Q: The target is pyruvate carboxyltransferase from Capnocytophaga.

Target sequence: MTNNNLQLIECVTIANEDYLQSLLAVGFYALALKAELHPLVSHLDFSNTKTKILLLDDELPTIEKQGITISSLATAYQAGITRFYSAIKGYGGYLPTEKLLTFFQAQHHPMDINLLAFESAYNEALHQVTTNR

Starting minibinder sequence: HILLREVAEGIERFKAEASAEEVLKLMPAVMNAYALALKLVKSKEEKDELDKHVLNVRAARDDYDGSEEDRQAFIKAAENFYAFAKKVIESN

This is the structural model for those sequences.
Amino acid sequence: MTNNNLQLIECVTIANEDYLQSLLAVGFYALALKAELHPLVSHLDFSNTKTKILLLDDELPTIEKQGITISSLATAYQAGITRFYSAIKGYGGYLPTEKLLTFFQAQHHPMDINLLAFESAYNEALHQVTTNR
Amino acid sequence: HILLREVAEGIERFKAEASAEEVLKLMPAVMNAYALALKLVKSKEEKDELDKHVLNVRAARDDYDGSEEDRQAFIKAAENFYAFAKKVIESN
Repeated sequence: MTNNNLQLIECVTIANEDYLQSLLAVGFYALALKAELHPLVSHLDFSNTKTKILLLDDELPTIEKQGITISSLATAYQAGITRFYSAIKGYGGYLPTEKLLTFFQAQHHPMDINLLAFESAYNEALHQVTTNR
Repeated sequence: HILLREVAEGIERFKAEASAEEVLKLMPAVMNAYALALKLVKSKEEKDELDKHVLNVRAARDDYDGSEEDRQAFIKAAENFYAFAKKVIESN
């Protein structure tokens, strides 16, 4: 009951079609978007991904709303929590996705994450933030 | 091997001029060499050690803030990965 129950959900904090497309290659369970970003979804190619789109009306699950921090991650996982909301670098007050992935790999937990695709998405996220300051 | 050369050259560029941008450029090279080495490991022990080394590089990237301590930690992790990946790749 390990990797089949794990639901890694990337919270999208950068409204960019190329970035969203790069996230679809990673293998997240879902991308969580505010509903106002729905028009961007219509331009995405889903042919090579199983990643779902979750459109949320409310604020996306930050660390505060989720109640899980990096320091409490091991406790939450051992308590049977399998759904984790994160964002690359934690932009916007989220669990940092890269540290979440490192945690699960260190637990020897099998993941359906394409690590090369993740590095591409990670770089694009940082590029978008630095060019849009 | 070209994938190994890209890692080695990236490490040398980072040593010469450390920056967060150079860390980000090096990670795809590391992951490409990892993917090749992973196909060539001959035992569970080799696979586990390869995975440990790539995890250490990723952890050093995750924590990089531009300090000299972070610079040294990233170089060490990257060099340890390179040495083991080279051993695996070149023994085939």

A: Every structure and every effect on binding discussed here is predicted by computation, not measured.

Q: What does M31E do in the binder's second helix?

A: It is predicted to be damaging. Met31 rests against the target's Leu115, and with glutamate there the model cannot place the binder reliably. A charged group is probably a poor partner for that nonpolar side chain.

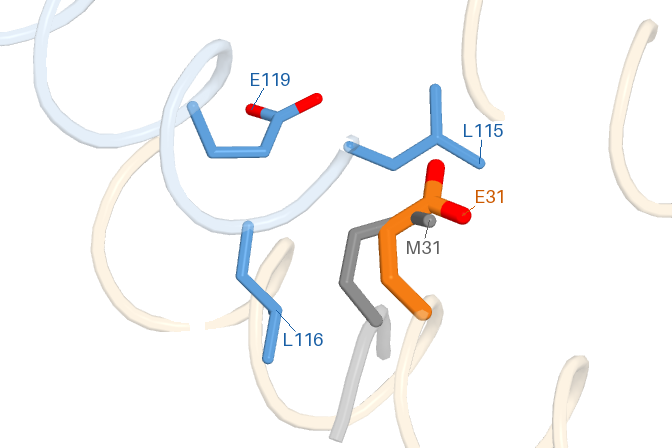
M31E is shown near target Leu115, Leu116 and Glu119, with the old side chain in gray, the new in orange and target residues in blue. In every panel, a dashed line is a polar contact in that particular model; a bond that most other predictions lack is treated as absent in the text.

Q: How does N32F/R58A compare with the starting design?

A: It scores far below it, with no dependable binding position. Asn32 only grazes target Leu116, whereas Arg58, in the binder's third helix, hydrogen-bonds to target Gln105 and lies against Leu115. Alanine is too short for that job, though either substitution could be responsible.

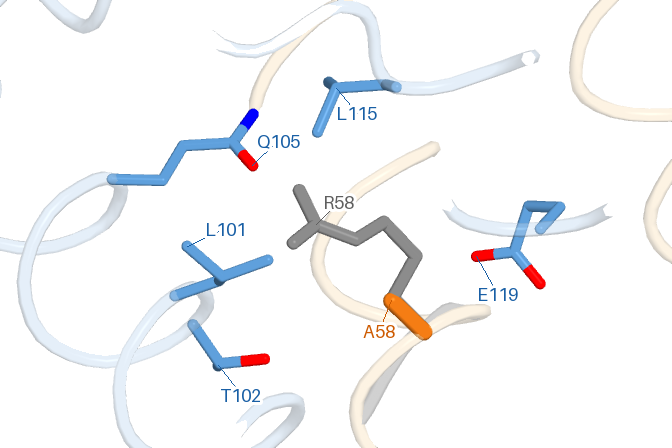
R58A is overlaid on the earlier pose, near target Gln105 and Leu115.

Q: What about R61M, further along the third helix?

A: This is expected to reduce affinity sharply. Arg61 forms a salt bridge with target Glu119 and leans on Tyr122. Methionine is long and flexible but uncharged, and the complex becomes uncertain, suggesting that the charge pair matters.

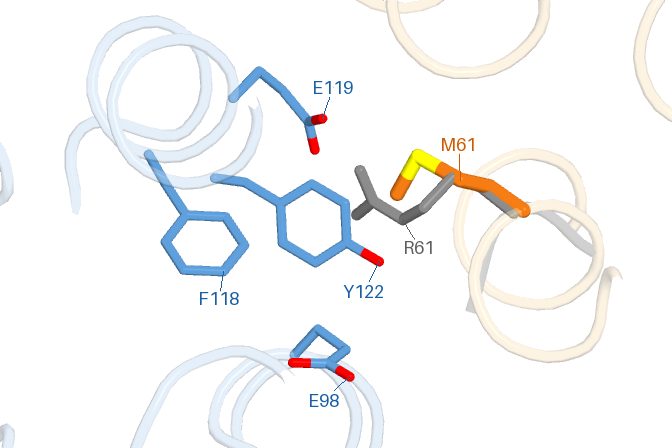
R61M is superimposed on the earlier pose beside target Glu119 and Tyr122.

Q: And an aromatic ring there, with R61F?

A: That design ranks far lower than the start. Phenylalanine could in principle stack on target Tyr122, but it cannot form the salt bridge to Glu119, and no convincing complex emerges.

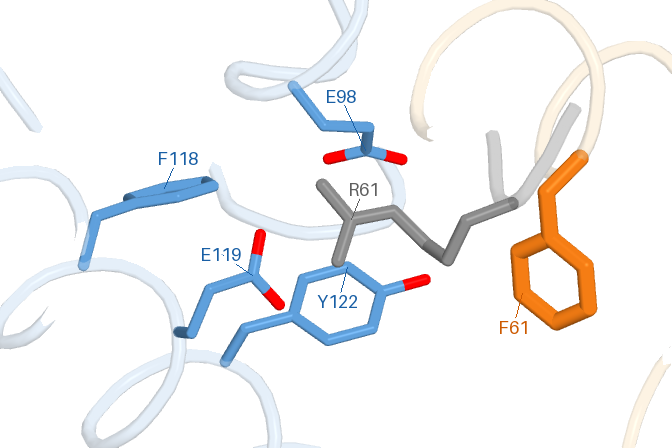
R61F appears with target Phe118, Glu119 and Tyr122.

Q: What happens with N32R?

A: It is predicted to be tolerated, ranking about level. Arginine sits against target Leu116 more fully than asparagine does, presumably through its hydrocarbon stem. The added contact brings no clear gain, so the substitution is not kept.

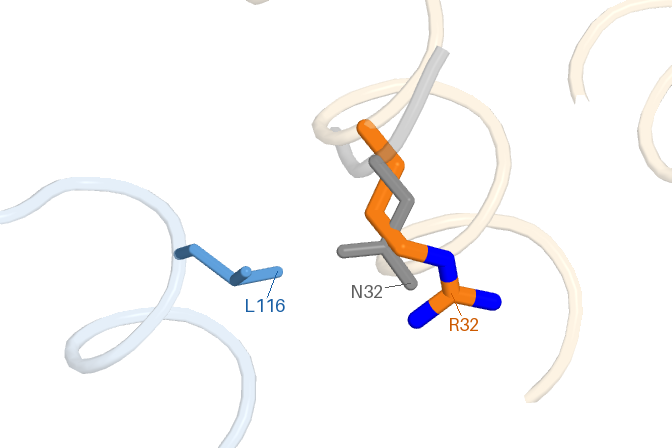
N32R is shown beside target Leu116.

Q: How does M27Y/R58H fare?

A: It is much less likely to bind, by the model, which finds no trustworthy arrangement. Met27 originally touches target Glu119, while binder Arg58 reaches target Gln105 and Leu115. Two flexible side chains become rings that may fit poorly, but their effects cannot be separated.

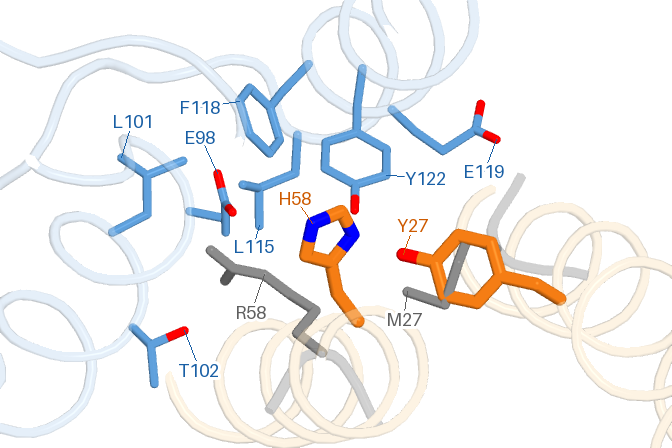
M27Y/R58H is drawn with target Leu115, Phe118, Glu119 and Tyr122.

Q: What does L55P do in the third helix?

A: It scores below the start. Leu55 lies against target Thr102, Gln105 and Ala106, and proline keeps only Gln105. Binder Asp62 also loses its hydrogen bond to target Thr102. New contacts, including a salt bridge from binder Arg58 to target Glu119, apparently do not compensate. Proline offers less surface and may distort the helix.

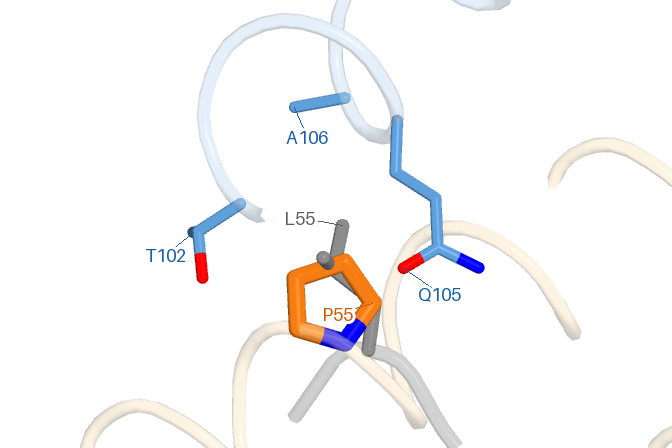
L55P is seen against target Thr102, Gln105 and Ala106.

Q: And V54N, next door?

A: Predicted affinity is essentially unchanged. Val54 just brushes target Gln105, and asparagine makes no lasting contact, so the position seems peripheral. Binder Met31 picks up target Glu119, while binder Asp62 loses its hydrogen bond to target Thr102. The start remains the best design so far.

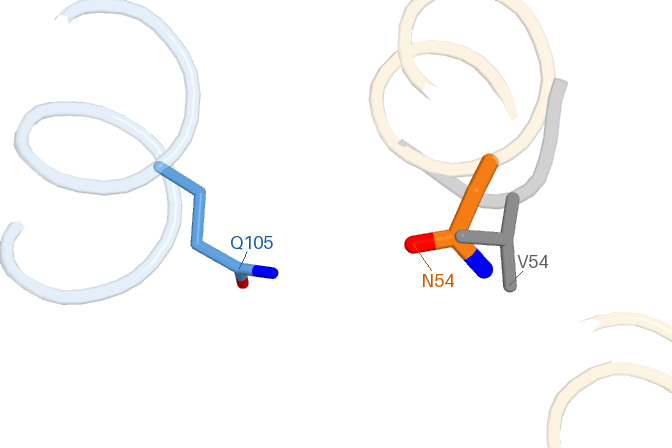
V54N is shown next to target Gln105.

Q: What comes of V54Q/R58I?

A: The pair is predicted to be severely damaging, leaving the binder's placement unresolved. Isoleucine cannot reproduce the hydrogen bond from Arg58 to target Gln105. Since binder position 54 accepts asparagine, R58I is the likelier cause, although it is not tested alone.

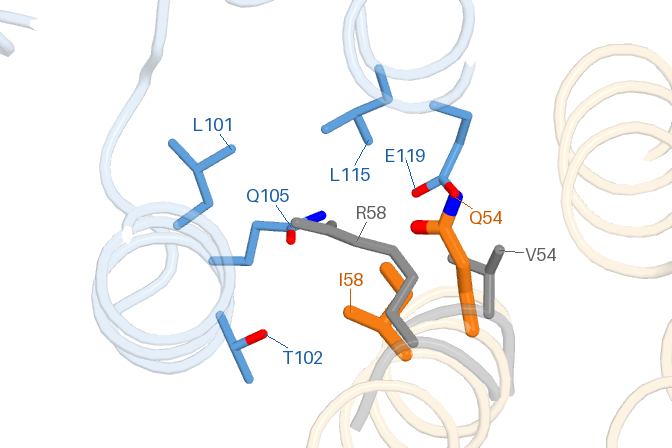
V54Q/R58I appears near target Thr102, Gln105 and Leu115.

Q: What about D62P, in the loop after that helix?

A: It ranks far lower, without a reliable docking position. Asp62 touches target Glu98 and Lys99 and hydrogen-bonds to Thr102. Proline removes the polar side chain and constrains the backbone, either of which might unsettle this region.

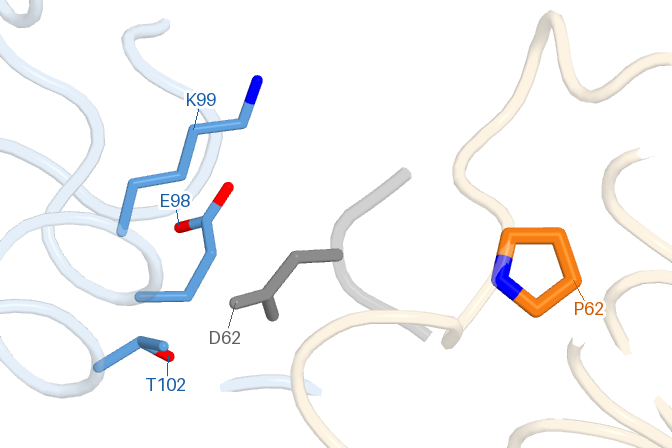
D62P is laid over the earlier pose, beside target Glu98, Lys99 and Thr102.

Q: How does L55D/R58I turn out?

A: A large drop in affinity is expected, and the bound geometry is uncertain. Aspartate puts a charge where Leu55 meets target Thr102, Gln105 and Ala106, while isoleucine lacks the polar tip of Arg58. Both substitutions could contribute.

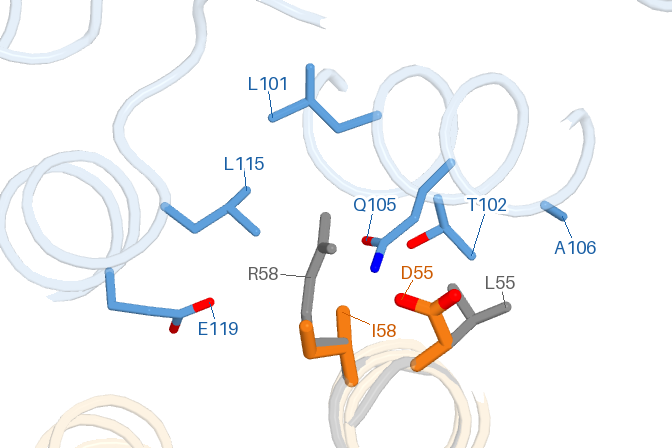
L55D/R58I is overlaid on the earlier pose near target Thr102, Gln105, Ala106 and Leu115.

Q: What does A59Y do?

A: It is predicted to be advantageous. Ala59 has no persistent contact, whereas tyrosine reaches target Thr102, which binder Leu55 stops touching. The broad ring plausibly covers this part of the target helix better. This becomes the best design so far, and Tyr59 is carried forward.

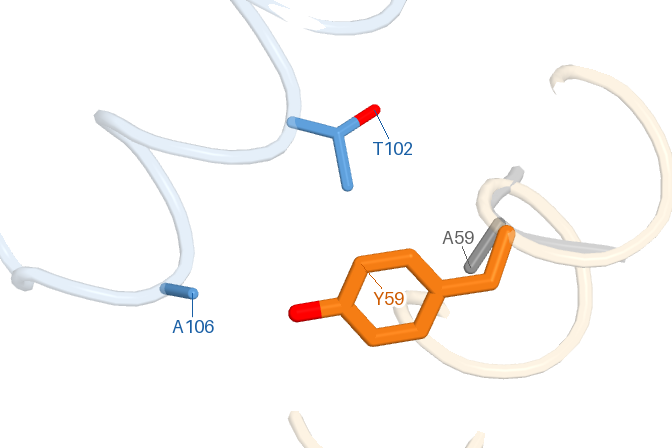
A59Y is shown with target Thr102 and Ala106.

Q: On that background, what about P28L/R61F?

A: It scores far below the A59Y design and yields no credible complex. Pro28 only skims target Leu116 and Asn123. R61F removes the salt bridge to target Glu119 and is very damaging alone in the starting design, so it may suffice to explain this result.

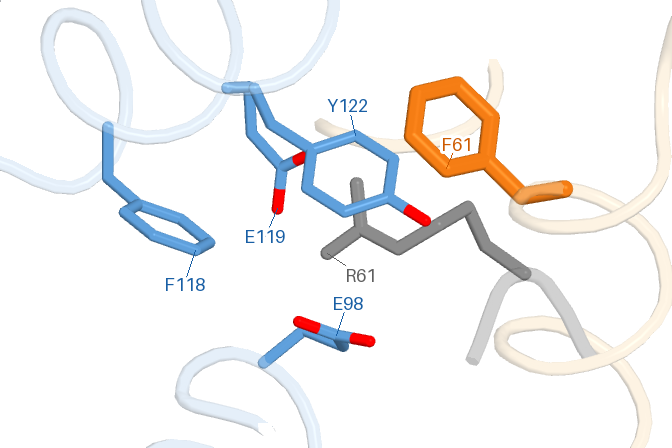
R61F is drawn among target Glu98, Phe118, Glu119 and Tyr122.

Q: And D62W?

A: By the model, binding becomes much less likely, with no settled placement. Tryptophan replaces a small acidic group beside target Glu98, Lys99 and Thr102. Together with the proline result, this suggests that the binder's loop needs a compact polar residue here.

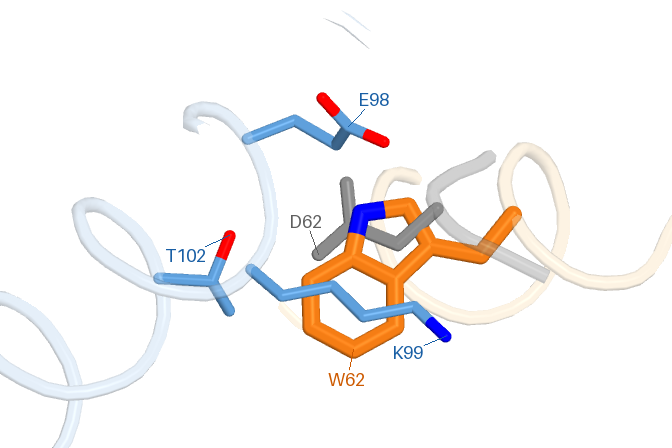
D62W appears beside target Glu98, Lys99 and Thr102.

Q: What is the effect of D51S/R58V?

A: It is predicted to be strongly damaging. Asp51 has no regular partner, but Arg58 now touches target Thr102 and Leu115 and hydrogen-bonds to Gln105. Valine's short reach may be why the model cannot position the binder with confidence, though D51S could share the blame.

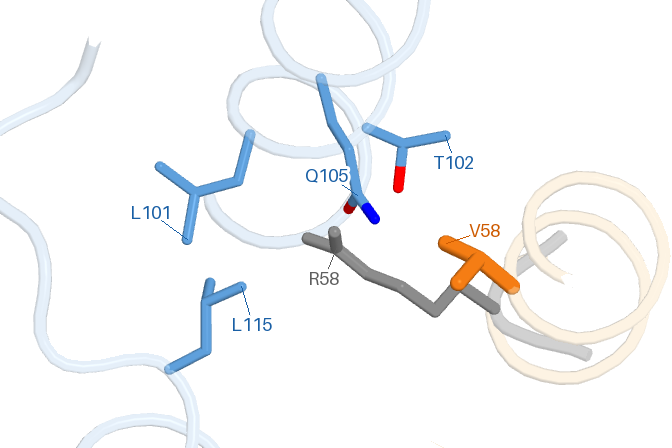
R58V is shown near target Thr102, Gln105 and Leu115.

Q: How does L55M compare?

A: It ranks lower than the best design so far. Methionine touches target Gln105 and Ala106, just as leucine does. Elsewhere, binder Met31 and Arg58 gain contacts around target Leu116 and Glu119, while binder Met27 and Asn32 lose theirs. These exchanges do not clearly explain the decline.

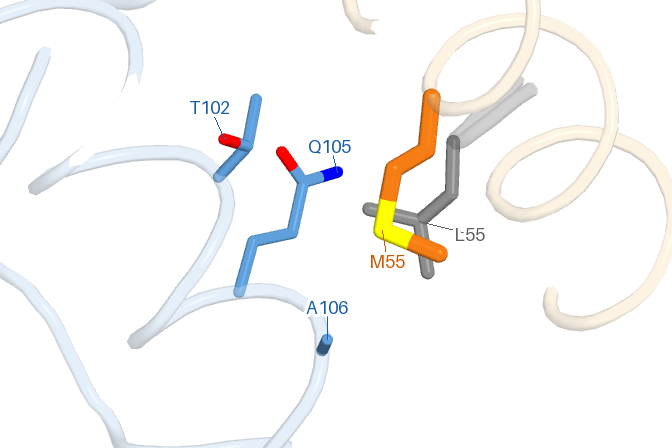
L55M is seen with target Thr102, Gln105 and Ala106.

Q: What happens with I2L/R58F?

A: The pair is expected to enhance affinity, and both substitutions are kept. Binder position 2 has no stable target contact before or after. Phe58 gives up arginine's contacts with target Thr102 and Gln105 and settles against Leu115, Phe118 and Glu119.

The binder shifts as well. Its Met31 gains target Leu116 and Glu119, its Tyr34 gains target Leu115, and its Leu24 leaves target Tyr122 and Asn123. An aromatic ring on a largely nonpolar patch is a plausible explanation, but a contribution from I2L cannot be excluded.

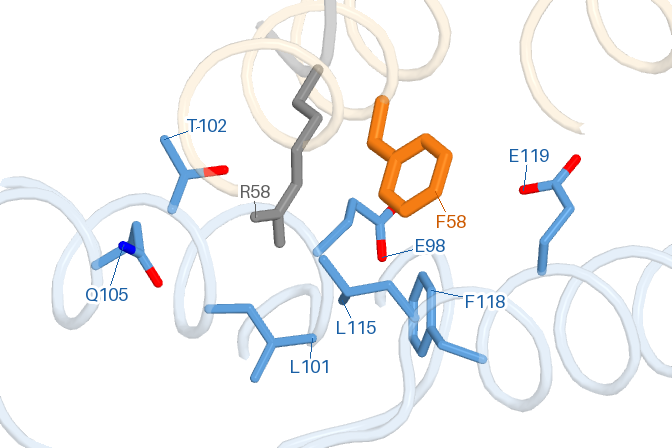
R58F is drawn with target Gln105, Leu115, Phe118 and Glu119.

Q: What does adding G66K do?

A: It scores above the I2L/R58F/A59Y design and is carried forward. Neither glycine nor lysine at this loop position holds a contact with the target, although binder Asp62 gains a hydrogen bond to target Tyr122. The effect may be indirect, through loop shape or charge; the contacts leave the cause open.

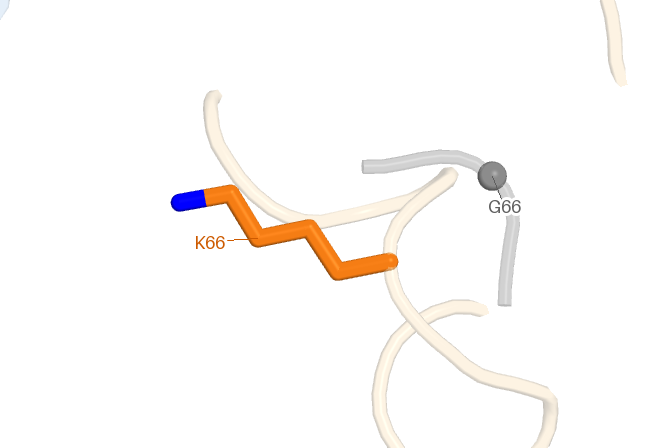
G66K is shown with the old binder laid onto the new pose and no target residue near enough to draw.

Q: And L24F/F58K?

A: That design ranks far lower, so neither substitution is kept. Leu24 scarcely reaches target Leu126, whereas Phe24 lies against Tyr122 and Leu126 and makes a backbone hydrogen bond to Asn123. Binder Lys58 touches target Thr102 and hydrogen-bonds to Gln105, abandoning Leu115, Phe118 and Glu119. The binder shifts, and its Tyr34 loses target Leu115. Losing the aromatic packing at position 58 probably outweighs the gains, though neither substitution is isolated.

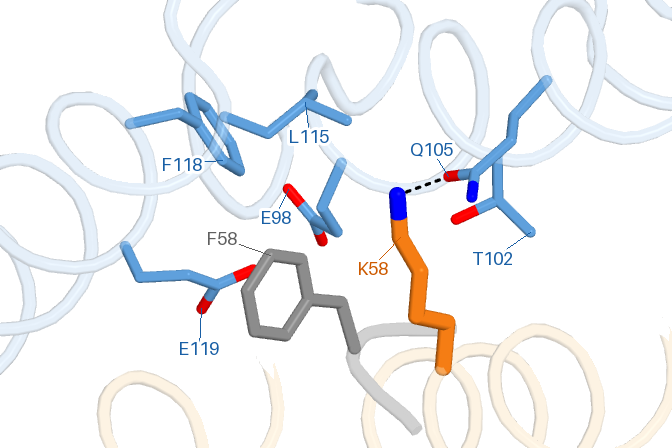
F58K appears near target Thr102, Gln105, Leu115 and Phe118.

Q: Which design is best overall?

A: The one carrying I2L/R58F/A59Y/G66K, which ranks far above the start and has a confidently predicted interface.

Its sequence is: HLLLREVAEGIERFKAEASAEEVLKLMPAVMNAYALALKLVKSKEEKDELDKHVLNVFYARDDYDKSEEDRQAFIKAAENFYAFAKKVIESN

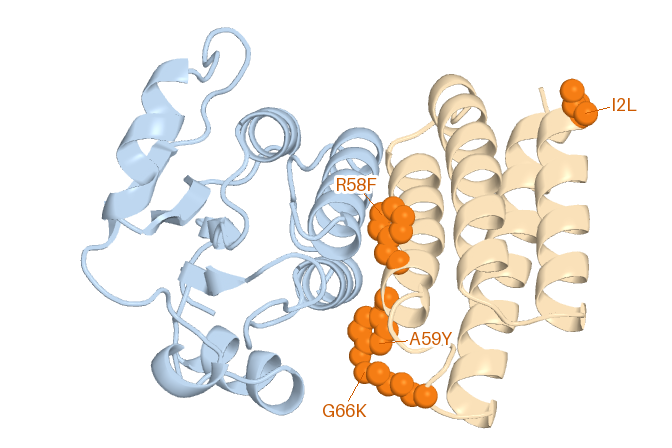
The whole final complex is shown with the target in pale blue, the binder in pale orange and side chains that differ from the start as orange spheres.

Q: What does this target want from a binder?

A: The predictions favor nonpolar and aromatic coverage of target Leu115, Leu116 and Phe118, supplied by binder Met31, Tyr34, Ala35 and Phe58. They also favor leucine at binder position 55 and tyrosine at 59, against the target helix bearing Thr102 and Gln105.

Polar contacts border this packing. Binder Arg61 pairs with target Glu119, and binder Asp63 with target Lys99, although the latter pair is never varied. Binder Asp62 hydrogen-bonds to target Tyr122 despite lying near the like charge of Glu98. Lysine is favored at binder position 66 without a steady contact of its own.

On the binder, the predictions argue against glutamate at 31, proline or methionine at 55, nonpolar replacements at 61, and proline or tryptophan at 62. Designs with alanine, histidine, isoleucine, valine or lysine at 58 all rank far lower, though each has a second substitution. The design with phenylalanine there ranks higher, so a position where several replacements fare badly may still accept a side chain that packs in a different way.